A tryptophan on one helix of the target, a bacterial toxin, is the landmark of this binding site, which also takes in several arginines and a tyrosine and isoleucine on loops.

Target sequence: MLDFEEVINADFECSEEKNDWLKRTRRLSFEGAVRHIRQREILDADDHPNQERYPGQVMIVVNIENYAHLVPAVKTGSGYFLKTVIPSRKATRDYLR

Starting minibinder, 63 residues: MKSKAEIIEEYFKNNPKEMEELVDMYLSGAASDEVISKFPKLKITEEQYIILADFVEKYIAER

Computed backbone of the complex, before any changes:
């Protein structure tokens, strides 16, 4: 399990193209996900379960409007590069009820 | 004539190992071009990627 304080205070990077796609198609954004992370709405943060295939990848689980979202990311020098934001029914059940 | 959404659904119903690969790639945040190139028989364009993304997110939500 990652240190939540380190994640909360990390620098975050992302693809602007992916961010635009999230805004257009999902009404989500990396800014929104980061805002919730900074507000301590992290439900979990751990290494990706498949390190053979995805070395250095982590999974951040964040509460956005009472629904759990998965945020896969890659560790960078002083923070994380965010790859996407995915709403998860299973994570909502597991972490929020 | 089958829609792209119907073609996608039928393909993965008949190819469960590839469905697991799609889920794994999607949950890992793979870029759209990487996902499209993995399943060339579906002939998905970048403009059509949203159809595949909707399909896989629905599958994840229902399991």
């Amino acid at each position: 399990m990652l240190d939540f304080e380190e994640v909360i205070n990390a620098d975050f990077e992302c693809s602007e193209e992916k961010n635009d796609w999230l805004k257009r198609t999902r009404r989500l954004s990396f800014e929104g996900a980061v805002r919730h992370i900074r507000q301590r709405e992290i439900l979990d943060a751990d290494d990706h379960p498949n390190q053979e295939r995805y070395p250095g990848q982590v999974m951040i689980v964040v509460n956005i409007e009472n629904y759990a979202h998965l945020v896969p990311a890659v560790k960078t020098g002083s923070g994380y590069f965010l790859k996407t934001v995915i709403p998860s029914r299973k994570a909502t059940r597991d972490y929020l009820r | 004539m089958k829609s792209k959404a119907e073609i996608i659904e039928e393909y993965f119903k008949n190819n469960p190992k590839e469905m697991e690969e799609l889920v794994d790639m999607y949950l890992s945040g793979a870029a759209s071009d990487e996902v499209i190139s993995k399943f060339p028989k579906l002939k998905i364009t970048e403009e059509q990627y949203i159809i595949l993304a909707d399909f896989v997110e629905k599958y994840i939500a229902e399991r």

Binder helix 4 lies against that tryptophan, W21, while helix 2 meets the target's R53, Y54 and I86. All structures and shifts in binding here come from a computational model that assesses predicted interfaces, not from measurement. Each mutant is built on and compared with the reference, the best design so far, and its changes are kept only if it takes over that role.

## Mutant 1: K4M, L27M, K41E, I50V

K4 and K41 have no stable target contact, L27 grazes the target's M59, L70, P72 and I86, and I50 rests on its W21 and T25. Predicted binding is greatly improved, and this mutant becomes the reference. M27 brushes much the same patch, V50 just reaches target R26, and M4 and E41 have no steady partner. These contacts do not explain the gain, and no single change can be credited.

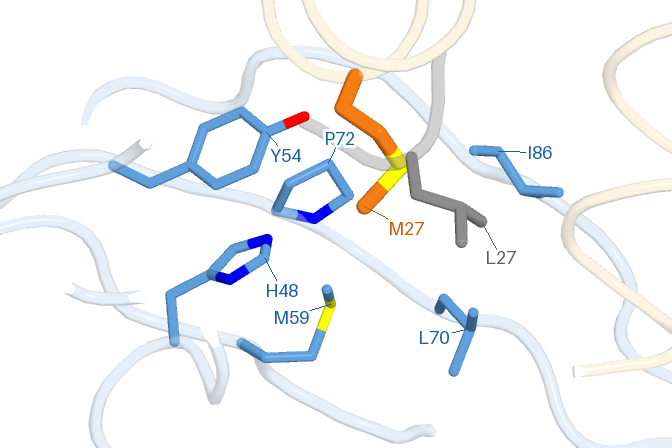
L27M near target H48, M59, P72 and I86, with the old side chain gray, the new one orange and target residues blue. Only one of the repeated predictions is pictured each time, with dashes for its possible hydrogen bonds; only those that persist from model to model count as bonds in the text.

## Mutant 2: Q48E

Q48, on helix 4, makes no lasting contact with the target. Glutamate here is predicted to impair binding. E48 finds no partner either, so the contacts leave the loss unexplained.

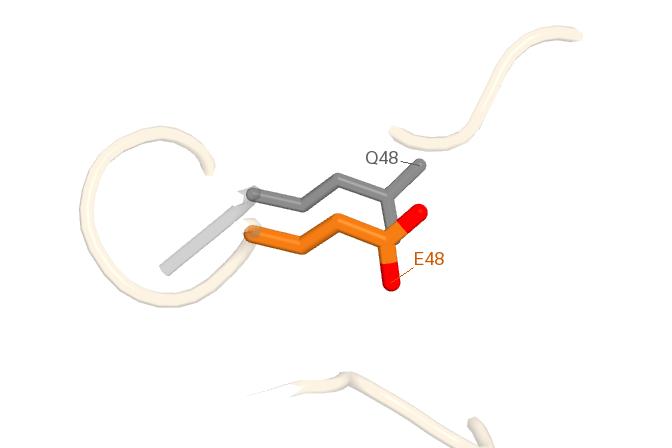
Q48E, with no target residue close enough to draw.

## Mutant 3: D54T

On helix 4, D54 forms a salt bridge with target R26. By the model, the mutant is far less likely to bind. T54 still hydrogen-bonds to R26, and binder E62 gains a salt bridge to target R89, but apparently neither makes up for the lost charge pair.

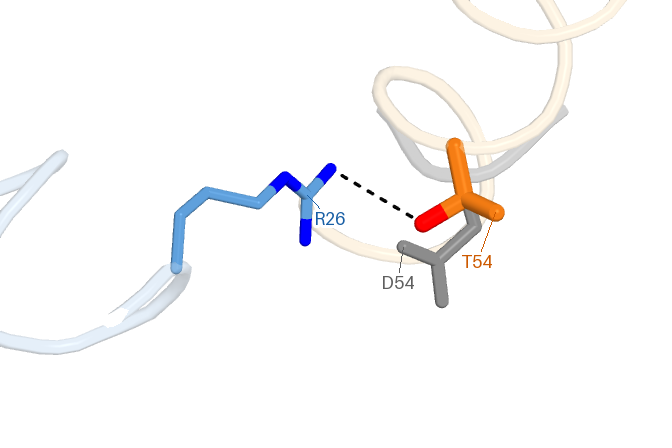
D54T beside target R26.

## Mutant 4: Y26K, A53V, E57Q, A61G

Binder Y26 and E57 lie against target I86, and E57 also pairs with target R26. Binder A53 sits on the target's W21, and A61 skims its R89. Together the changes sharply reduce predicted binding. The model cannot place the binder reliably. Losing an aromatic contact and a salt bridge may both matter, but their effects are not separated here.

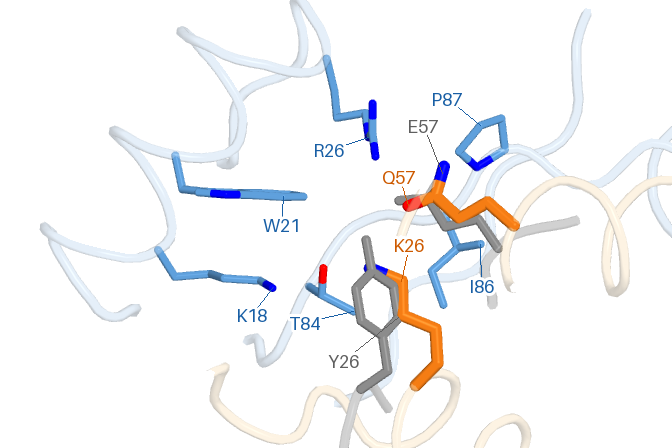
Y26K and E57Q among target W21, R26, T84 and I86.

## Mutant 5: V50Y

V50, on helix 4, has only a glancing contact with target R26. Predicted binding is much reduced with tyrosine. Y50 makes no stable contact, and the binder shifts: M27 settles onto target M59, L70 and I86, but D24 loses its salt bridge to target R53 and its packing against Y54, and binder Y26 leaves I86. The ring is probably too bulky for the original fit.

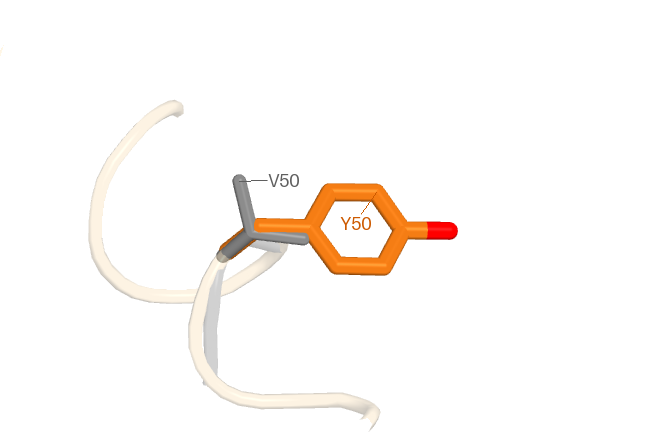
V50Y, with the old binder laid onto the new pose and no target residue near enough to show.

## Mutant 6: Y26E

The ring of Y26, on helix 2, leans on target I86. The change is predicted to impair binding severely. No dependable pose emerges, which suggests that a charged side chain is a poor substitute for the ring against this nonpolar residue, in line with the mutant containing Y26K.

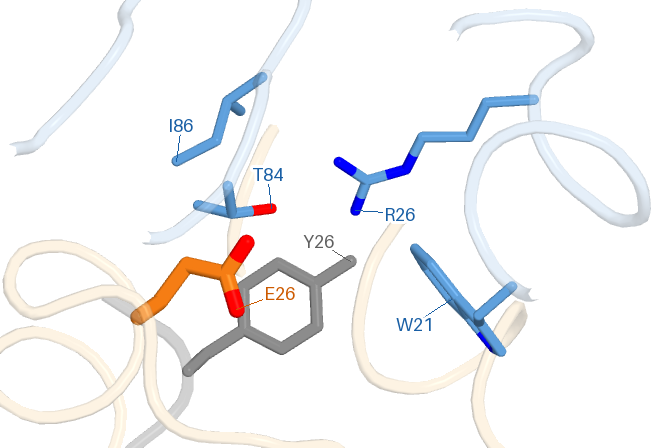
Y26E with target W21, R26, T84 and I86.

## Mutant 7: M25A, M27K, Y49F, D54S

M25 has no steady partner, while M27 lightly touches target H48, M59, P72 and I86. On helix 4, Y49 packs against target W21 and D54 pairs with target R26. The model rates this combination much less likely to bind and gives it no reliable placement. Removing the D54 charge is a plausible cause, given D54T, and a lysine facing a largely nonpolar patch may add to it.

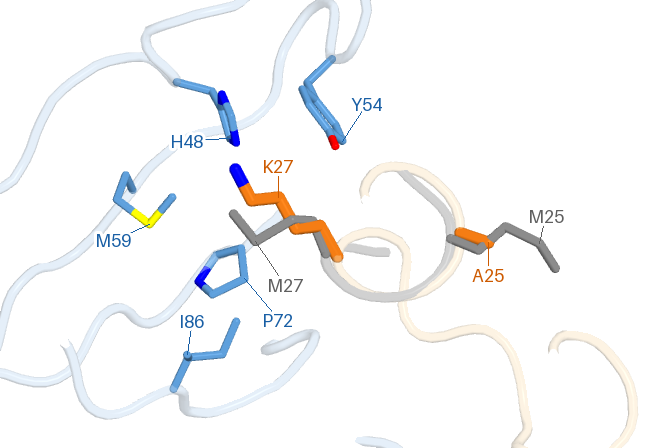
M27K and M25A, laid onto the reference pose, near target H48, M59, P72 and I86.

## Mutant 8: A31Q

A31 lies in the loop after helix 2, without a lasting target contact. With glutamine, predicted binding is reduced. Q31 gains no stable interaction, and the contacts offer no reason for the drop.

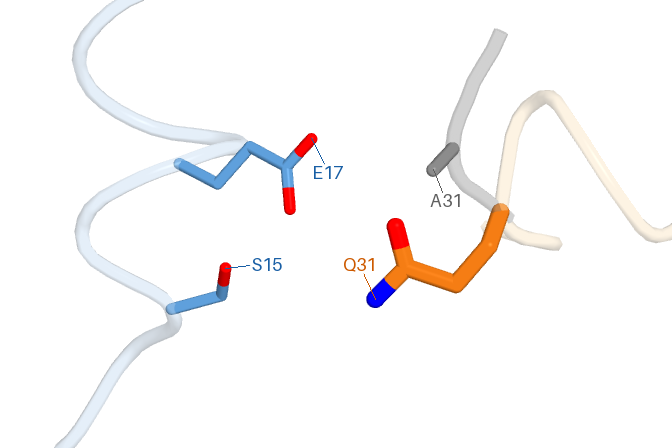
A31Q near target S15 and E17.

## Mutant 9: G29R

G29, in the same loop, just reaches target K83. Arginine makes the binder far less likely to bind, by the model, and its pose becomes uncertain. A long positive side chain may crowd the target or repel K83, or the loop may need glycine's backbone freedom.

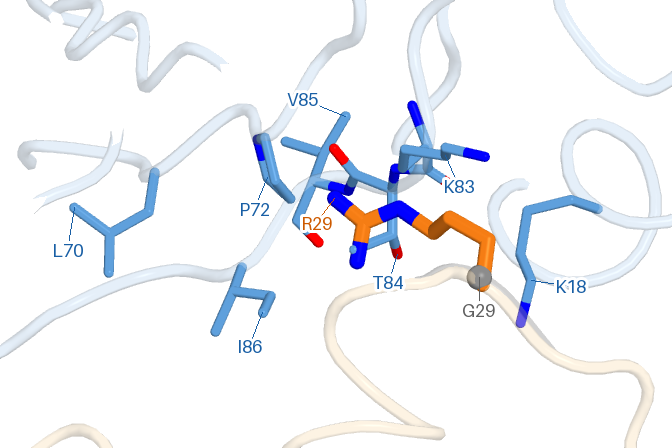
G29R, laid onto the reference pose, among target K18, P72, K83 and I86.

## Mutant 10: V35I

V35 is on helix 3 and has no steady contact with the target. The change is predicted to improve binding, so I35 enters the reference. It has no target partner either. The extra methyl group might help the binder's own packing, though the contacts cannot show this.

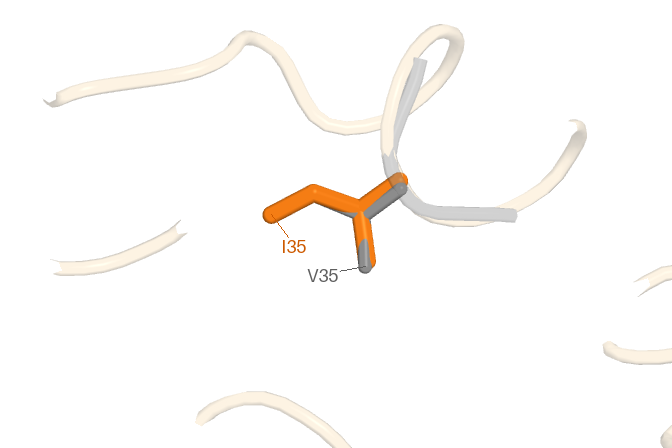
V35I, with no target residue within drawing distance.

## Mutant 11: D24F, A61R

D24, on helix 2, forms a salt bridge with target R53 and both hydrogen-bonds to and packs against target Y54. A61, on helix 4, grazes target R89. Predicted binding is greatly reduced. F24 lies against target H48, N50, R53 and Y54, while R61 packs against R89 and makes a backbone hydrogen bond to it. The added packing probably cannot replace the aspartate's polar bonds, although placing two arginines together may also cost something.

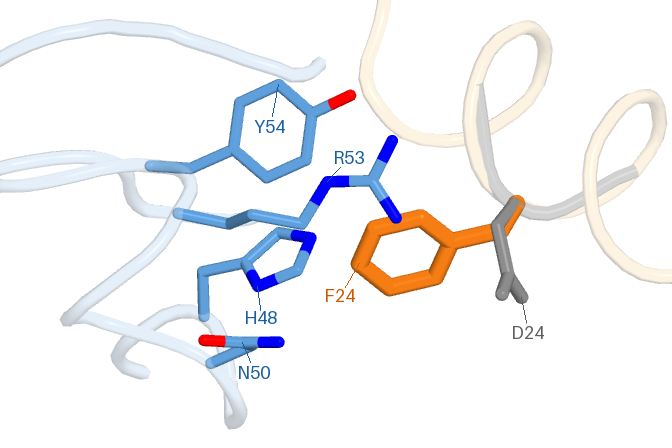
D24F, with the old binder laid onto the new pose, beside target H48, N50, R53 and Y54.

## Mutant 12: A31L, Y49V

Loop residue A31 has no stable partner, and Y49 rests on target W21. This pair is less likely to bind, according to the model. L31 now lies against target E17 and K18, whereas V49 loses the tryptophan. That loss may be responsible, but A31Q suggests that enlarging residue 31 could contribute too.

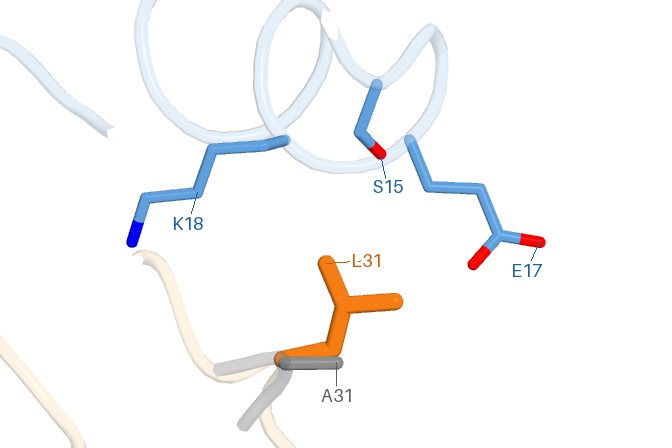
A31L with target S15, E17 and K18.

## Mutant 13: D24R

This change reverses the charge of D24, the partner of target R53 and Y54. It is predicted to impair binding heavily, and the model settles on no trustworthy pose. The likely reason is that an attraction to R53 has become a repulsion.

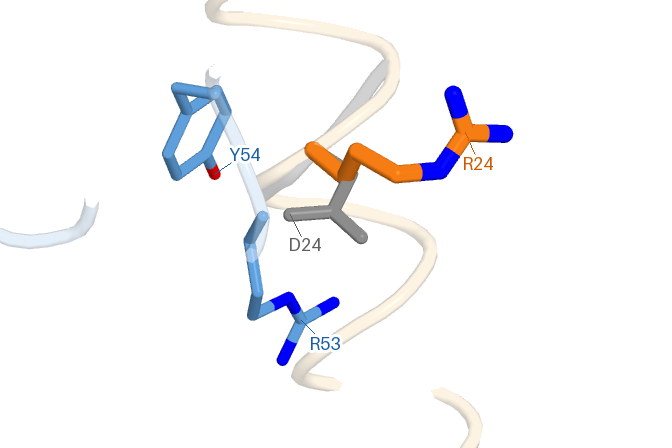
D24R, laid onto the reference pose, next to target R53 and Y54.

## Mutant 14: D24M, A53K

Binder D24 bonds to target R53 and Y54, and binder A53 sits against target W21. Predicted binding is steeply reduced, with no reliable pose. Like the other replacements for D24, methionine lacks the carboxylate, which may be explanation enough. Lysine could also fit poorly against the tryptophan.

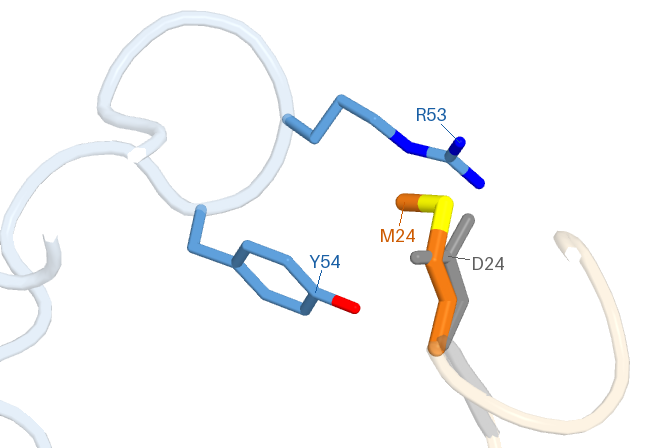
D24M, laid onto the reference pose, with target R53 and Y54.

## Mutant 15: S28A, A61E

In the reference, S28 on helix 2 brushes target Q57 and K83, and A61 skims target R89. The model finds the mutant less likely to bind. A28 packs against target Y54 and makes a backbone hydrogen bond to Q57. E61 hydrogen-bonds to target Y67, lies against S88 and R89, and forms backbone-mediated hydrogen bonds with R89. These richer contacts do not account for the result, and neither change is tested alone.

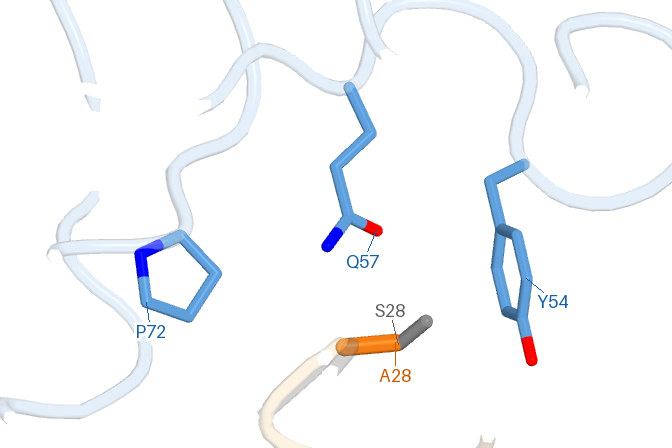
S28A, with the old binder laid onto the new pose, near target Y54, Q57 and P72.

## Mutant 16: M27V, D33S

M27 lightly touches target M59, P72 and I86, while D33 on helix 3 has no lasting contact. Predicted binding is improved, and both changes pass into the reference. V27 grazes the same residues and S33 has no steady partner, so the contacts reveal neither the reason nor which change matters.

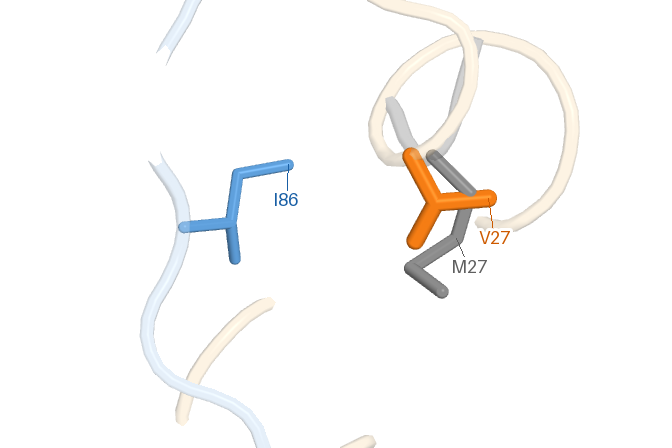
M27V, with the old binder laid onto the new pose, beside target I86.

## What the predictions favor

The best design overall carries K4M, L27V, D33S, V35I, K41E and I50V. By the model, it is far more likely to bind than the start, and its interface is predicted with confidence.

Final sequence: MKSMAEIIEEYFKNNPKEMEELVDMYVSGAASSEIISKFPELKITEEQYVILADFVEKYIAER

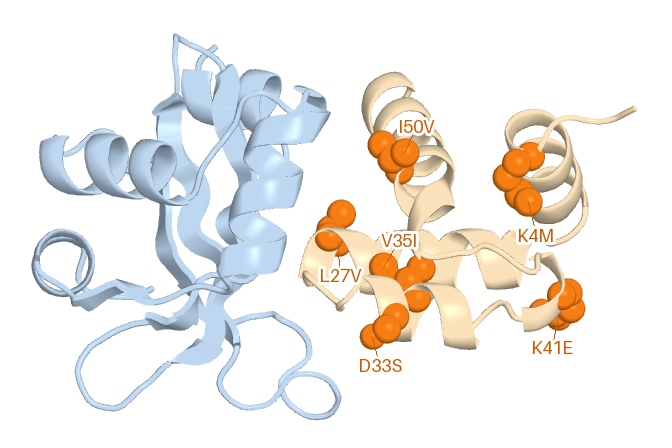
The whole final complex, with the target pale blue, the binder pale orange and side chains that differ from the start as orange spheres.

The predicted gains come from changes at positions with light or no target contact, along with a conservative swap at position 50, and they leave the main polar and aromatic residues in place.

On binder helix 2, the predictions favor aspartate at 24 for target R53 and Y54, tyrosine at 26 against target I86, and a nonpolar residue such as valine at 27. The best design also keeps E21, which pairs with target R53 but is never varied, and S28, which meets target H48, Y54 and Q57. In the following loop, small G29 and A31 are preferred.

On helix 4, they favor an acid at 54 for target R26, with binder E57 sharing that arginine. Binder Y49, V50 and A53 cover target W21 with one ring and two small nonpolar side chains, V50 also reaching target T25, and A61 makes a backbone hydrogen bond to target R89. The evidence for positions 27, 28, 49, 53, 57 and 61 comes only from combined changes.

The predictions argue against removing the acids at binder positions 24 and 54, putting a charge at 26 or glutamate at 48, and placing bulky side chains at 29, 31 or 50, even when new contacts appear in exchange.